Interviewer: The target is DNA ligase (ATP) from Hyphomicrobiales.

Its sequence is: MQSEAFFIVGYEMSSVFSAGFGLLVLGAYRGADLVHVGSVGTGFKEAEAVRLRKMLDKLRWKRKQPPLPYSGGADVVWVEPTLIAEIEFRAWTADGKLRHPSYKGLRERQDNADVFRLD

The starting minibinder is: MSKKEFRKKYENLSDRGDAQLSRIQGFVDIAPDFKEKYEKLIDKAEKIQEEIKELAKENPGNKKAEALFKEFVEAFEEIQEEYKRKLEEKKNQ

This is the structural model for those sequences.
Amino acid sequence: MQSEAFFIVGYEMSSVFSAGFGLLVLGAYRGADLVHVGSVGTGFKEAEAVRLRKMLDKLRWKRKQPPLPYSGGADVVWVEPTLIAEIEFRAWTADGKLRHPSYKGLRERQDNADVFRLD
Amino acid sequence: MSKKEFRKKYENLSDRGDAQLSRIQGFVDIAPDFKEKYEKLIDKAEKIQEEIKELAKENPGNKKAEALFKEFVEAFEEIQEEYKRKLEEKKNQ
Repeated sequence: MQSEAFFIVGYEMSSVFSAGFGLLVLGAYRGADLVHVGSVGTGFKEAEAVRLRKMLDKLRWKRKQPPLPYSGGADVVWVEPTLIAEIEFRAWTADGKLRHPSYKGLRERQDNADVFRLD
Repeated sequence: MSKKEFRKKYENLSDRGDAQLSRIQGFVDIAPDFKEKYEKLIDKAEKIQEEIKELAKENPGNKKAEALFKEFVEAFEEIQEEYKRKLEEKKNQ
């Protein structure tokens, strides 16, 4: 079991949890490039997911081009990569994604010395 | 095919598989009574991830992997519609 911190770069709408989300899209930097490292759909308390959704809606990405290359779905709402999530996971997959990730909490940038980097 | 086309197809399948697993895991949190149906979908999703690993080595256009994604998406949509119907029944009580 591993734990690392990643940027939240977007969320996907959910038809069954409209006040929250279906998943968060996660990113990590390799040099200056933000890279998709997977998504997380579990580990949220309902009230925290609703609060996080409100925070993310204030951080909408302002450009048409997404902040990272992504093909996981068309319904992602992209956000500025400023919020940092602590993620618990089993391992890295061979295709460079987090295996069995679970959200553990939100970090403030000032309180997080080490956001995970791919380089 | 070119290295660029191969990488693009591989990353497409990788992203789709990851996202689908995340959607299903999140759904179980919202609707725990659907756990048995979730376990069936997880088995399918893991098979799709295994096909992605094979495609990274041999053939990124594998029709079997695409068919598994389609089946997986349709099965999940059916479960979500059943959940929505149950919510609507509660509102009418």

Every structure and binding outcome here is computed rather than measured.

Does the binder mutation R23S confer improved recognition of the target?

Designer: No, predicted recognition worsens greatly. Arg23, on the binder's first helix, forms a salt bridge with target Glu12 and a hydrogen bond to the backbone of target Gly72. Serine is uncharged and probably too short to reach either, and the variant has no reliable placement on the target. The starting design remains the incumbent, our best so far.

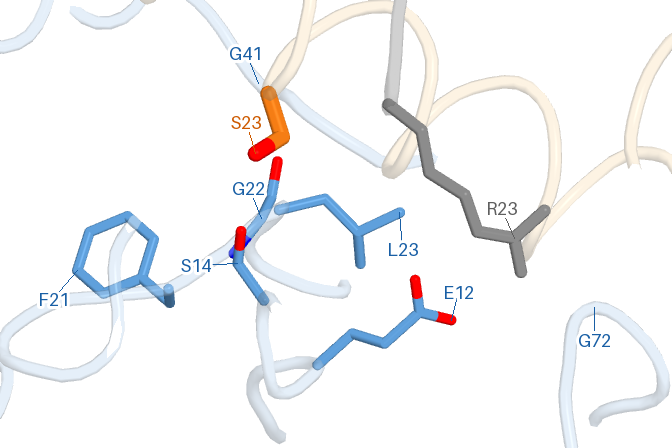
R23S is overlaid on the earlier pose near target Glu12 and Gly72, with the old side chain gray, the new one orange and target residues blue. Throughout, dashed lines are the polar contacts of just the one model drawn; the description keeps to bonds found in a majority of the models.

Interviewer: Does K53D favour or disfavour binding?

Designer: It is predicted to do neither. Lys53, on the binder's second helix, only grazes target Ala94. Aspartate rests against that residue, hydrogen-bonds to its backbone and forms a salt bridge with target Arg99. These added contacts bring no clear benefit, and the mutation is not kept.

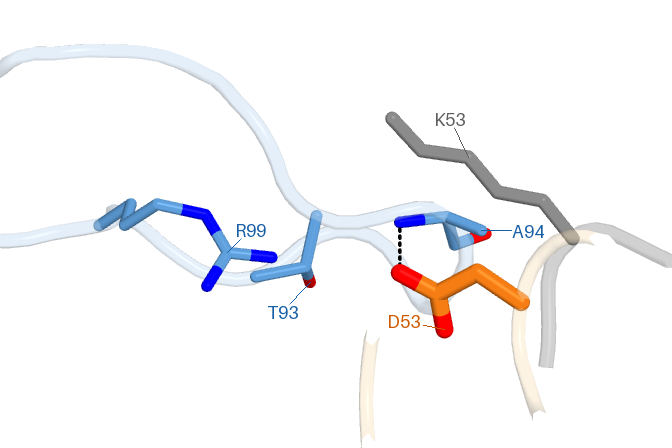
K53D is shown near target Ala94 and Arg99, with the old binder overlaid on the new pose.

Interviewer: Does Y10L hurt binding?

Designer: No, modelled binding is essentially unchanged. Tyr10, on the binder's first helix, lies against target Asp95. Leucine makes no lasting contact, but binder Lys53 now meets Asp95, which may compensate. The incumbent stays.

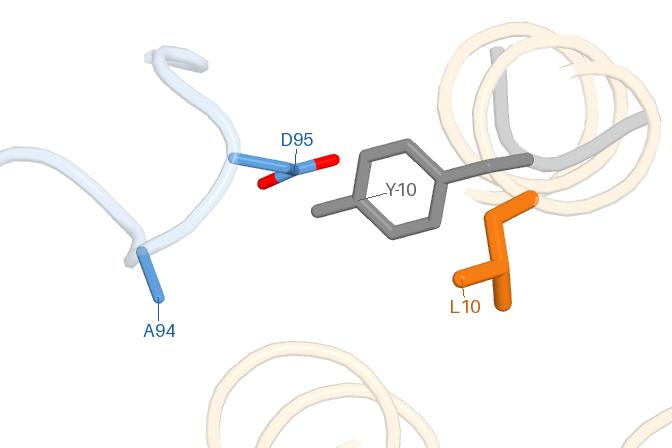
Y10L is shown beside target Ala94 and Asp95.

Interviewer: Is binding enhanced in the D18A variant?

Designer: No, it is predicted to diminish. Binder Asp18, also on the first helix, sits against target Gly38 and Lys97 and hydrogen-bonds to both the backbone and side chain of target Ser39. Alanine holds none of these. Nearby binder residues lose packing too, and new hydrogen bonds to target Ser71 apparently cannot make up for it.

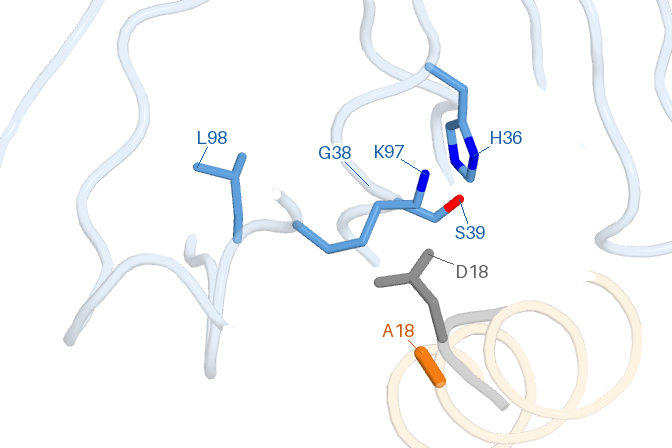
D18A is shown with target Gly38, Ser39 and Lys97.

Interviewer: What is the expected binding outcome of D18L?

Designer: Probably much diminished binding, with no convincing bound arrangement. Leucine branches like aspartate, but its side chain cannot hydrogen-bond to target Ser39, and a greasy group may be poorly suited beside the charge of target Lys97.

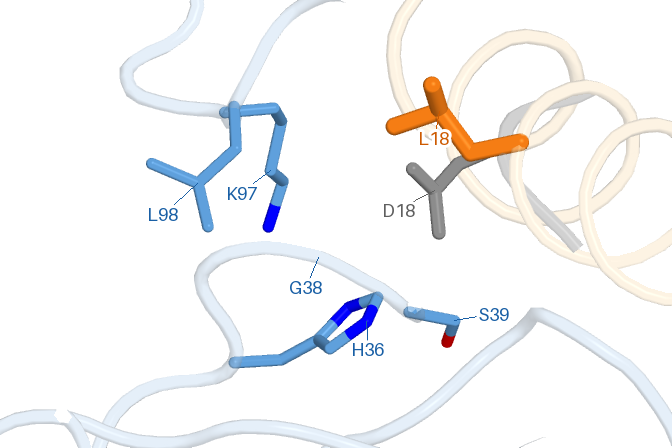
D18L is shown among target His36, Ser39 and Lys97.

Interviewer: Does R23L improve recognition?

Designer: No, computed recognition is far worse, and the binder's position becomes uncertain. Leucine offers hydrophobic bulk but cannot replace arginine's bonds to target Glu12 and Gly72. Since serine also fares badly, the site seems to need arginine's reach and charged tip.

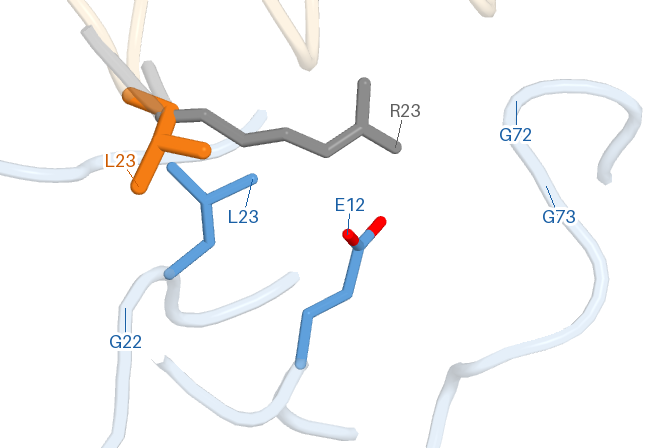
R23L is shown near target Glu12, Leu23 and Gly72.

Interviewer: Comment on whether N12Q favours or disfavours binding.

Designer: It does neither in the predictions. Asn12, on the binder's first helix, touches target Ser71, and glutamine, the same amide on a longer stem, does likewise. We still work from the starting design.

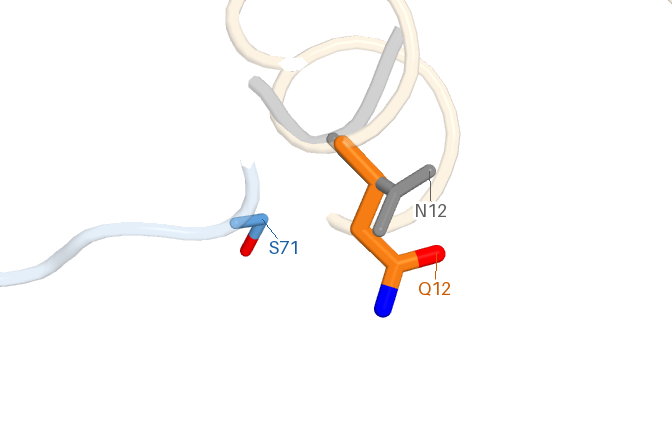
N12Q is shown beside target Ser71.

Interviewer: Does A19E hurt binding?

Designer: Yes, it is expected to hurt. Binder Ala19 fits against Gly72 in a target loop. Glutamate instead hydrogen-bonds to target His36, Ser39 and Tyr70, while binder Tyr10, Asp15 and Ser22 each lose packing. The larger side chain may unseat the first helix, costing more than its bonds and some new packing elsewhere return.

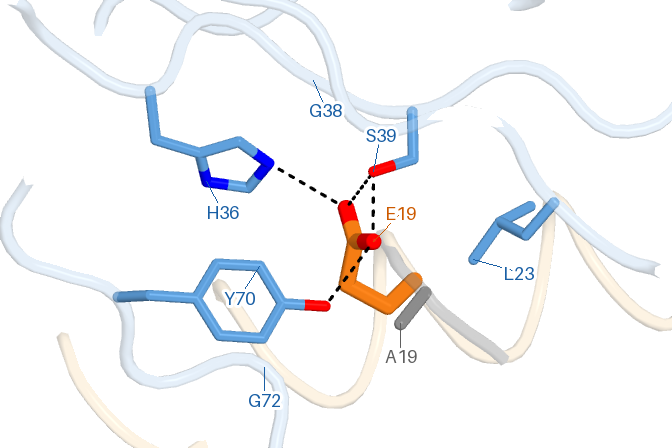
A19E is shown with target His36, Ser39, Tyr70 and Gly72.

Interviewer: Is binding enhanced by D18H?

Designer: No, modelled binding is diminished. Histidine still leans on target Lys97 but loses aspartate's hydrogen bonds to target Ser39. Being polar is apparently not enough if the side chain finds no bonding partner.

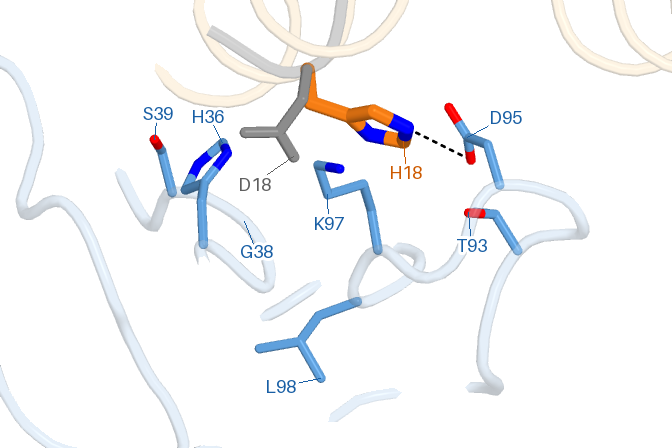
D18H is shown near target Ser39, Asp95 and Lys97.

Interviewer: What outcome is expected for D18Y?

Designer: Probably unchanged binding. Tyrosine gives up target Ser39 but stays against Lys97 and reaches target Thr93 and Asp95, hydrogen-bonding to both. This suggests the position needs hydrogen bonds to the target, which aspartate and tyrosine supply by different routes and the other substitutions lack. The incumbent keeps Asp18.

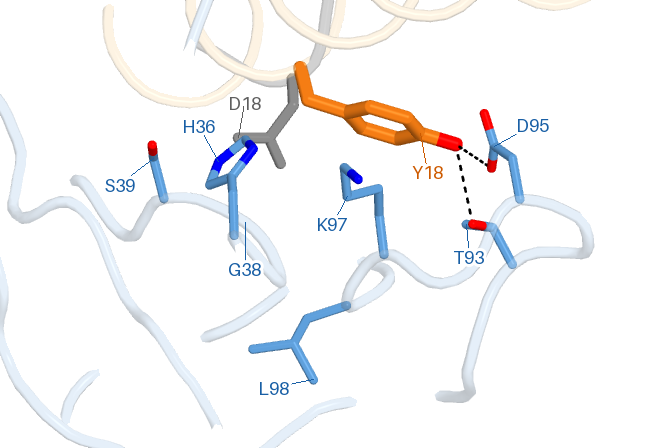
D18Y is shown with target Ser39, Thr93, Asp95 and Lys97.

Interviewer: Does N12E confer improved recognition?

Designer: No, predicted recognition is unaffected. Glutamate touches target Ser71 just as asparagine does, so this position appears to tolerate both extra length and a negative charge. The mutation is not carried forward.

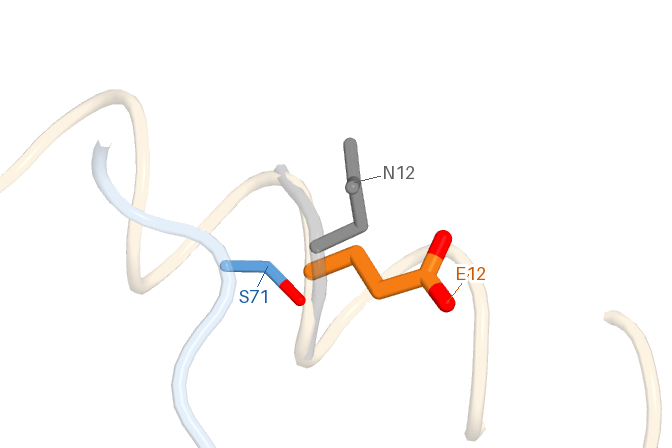
N12E is shown next to target Ser71.

Interviewer: Does D29L favour or disfavour binding?

Designer: It disfavours modelled binding. Asp29, near the end of the binder's first helix, contacts target Thr42 and hydrogen-bonds to it. Leucine lies against target Phe44 and Lys45 instead, and that packing seems a poor trade for the polar bond. The starting design is still the incumbent.

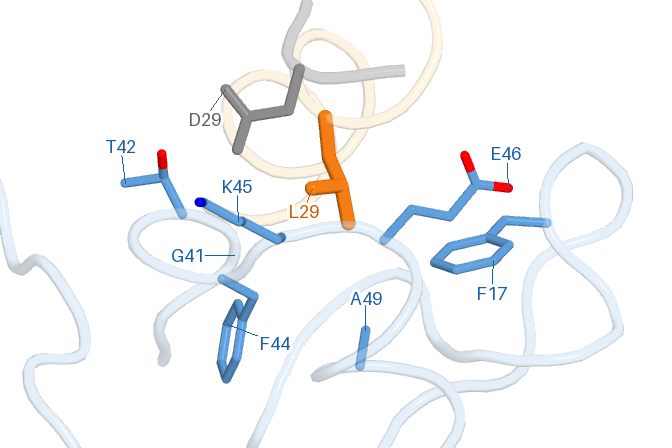
D29L is shown near target Thr42, Phe44 and Lys45.

Interviewer: Does G26H hurt binding?

Designer: No, it is predicted to help greatly. Gly26, on the binder's first helix, hardly reaches target Gly41. Histidine nestles among target Ser14, Phe17, Gly22 and Gly41, with a hydrogen bond to Ser14 and another between its own backbone and that of Gly41. Binder Lys53 also picks up target Asp95. The ring probably fills space that glycine leaves empty while satisfying a polar partner. This variant becomes the incumbent.

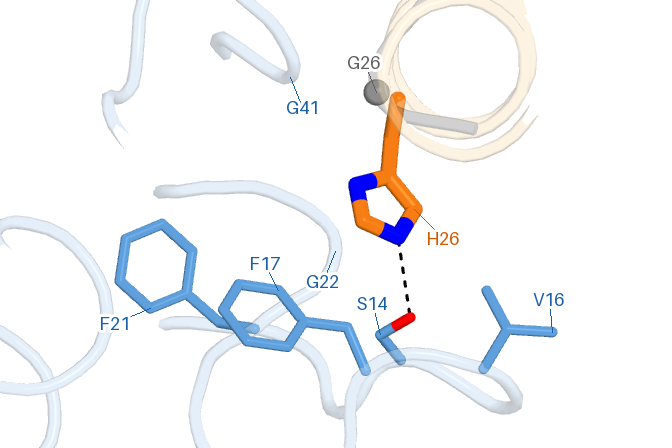
G26H is shown among target Ser14, Phe17, Gly22 and Gly41.

Interviewer: Is binding enhanced by H26L on that incumbent?

Designer: No, computed binding falls sharply. Leucine keeps the contact with target Gly22 and the backbone bond to Gly41, but loses target Ser14 and Phe17. Bulk alone seems insufficient, so histidine's flat shape, its hydrogen bond or both likely matter. Binder His26 stays.

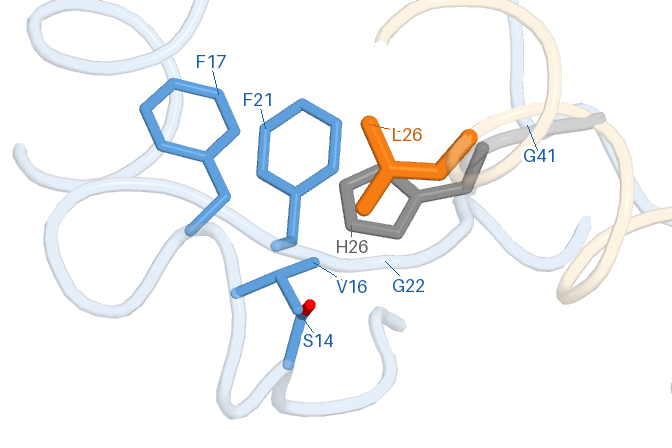
H26L is shown with target Ser14, Phe17, Gly22 and Gly41.

Interviewer: What is the expected outcome of D15H?

Designer: Probably far weaker binding. Asp15, on the binder's first helix, forms a salt bridge with target Lys97 and hydrogen-bonds to target His36 and the backbone of Ser71. With histidine, no dependable complex emerges. A bulkier, mostly neutral ring presumably cannot stand in for the compact carboxylate, and the incumbent is retained.

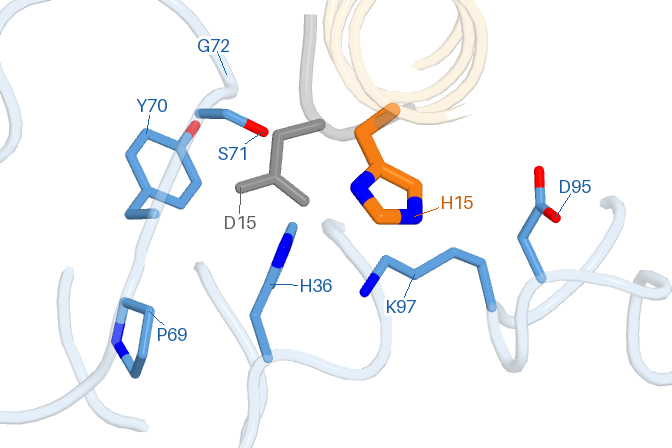
D15H is shown near target His36, Ser71 and Lys97.

Interviewer: Does K37E confer improved recognition?

Designer: Yes, predicted recognition improves greatly, and the mutation is kept. Lys37, on the binder's second helix, has no persistent target contact, and glutamate only brushes target Ser15, so direct contacts do not explain the gain. Elsewhere, binder Phe27, Ala31 and Phe34 gain packing against target Val16, while binder Glu46 leaves target His100 and binder Lys53 leaves target Asp95. The charge reversal may shift how the binder sits, letting hydrophobic side chains close around Val16.

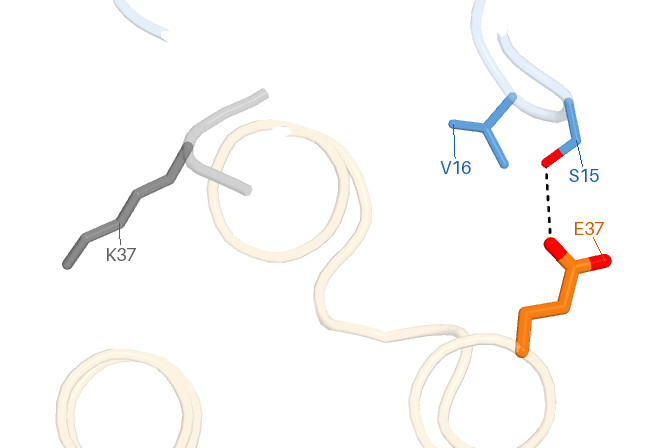
K37E is shown near target Ser15 and Val16, with the old binder overlaid on the new pose.

Interviewer: Which design ranks best overall?

Designer: The one carrying G26H and K37E, which has a confidently modelled interface and is predicted to bind far better than the start.

Its sequence is: MSKKEFRKKYENLSDRGDAQLSRIQHFVDIAPDFKEEYEKLIDKAEKIQEEIKELAKENPGNKKAEALFKEFVEAFEEIQEEYKRKLEEKKNQ

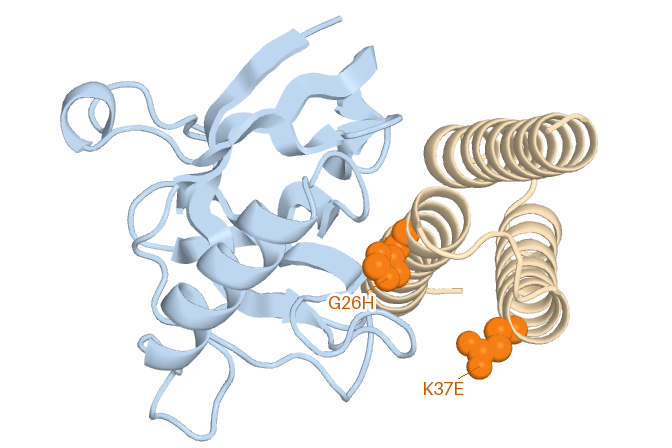
The whole final complex is shown with the target pale blue, the binder pale orange and the side chains changed by G26H and K37E as orange spheres.

Interviewer: What does this target want from a binder?

Designer: The predictions favour a first helix with well-matched polar side chains. Binder Asp15 supplies a short acid for target Lys97, and binder Arg23 a long cation for target Glu12. Binder Asp18 and Ser22 hydrogen-bond to target Ser39, and binder Asp29 to target Thr42. Position 26 does best with histidine's polar ring beside target Ser14, and position 19 prefers small alanine to glutamate.

Hydrophobic contact centres on target Val16, which meets binder Phe27, Ile30, Ala31 and Phe34, with glutamate favoured nearby at binder position 37. In the final model, the binder's third helix also pairs Glu74 and Glu78 with target Arg99, though no variant tests their worth.

The predictions argue against leucine at binder positions 18, 23, 26 and 29, histidine at 15 or 18, and shrinking 18, 23 or 26 until they cannot reach their partners. The substitutions at 10, 12 and 53, and tyrosine at 18, make little computed difference.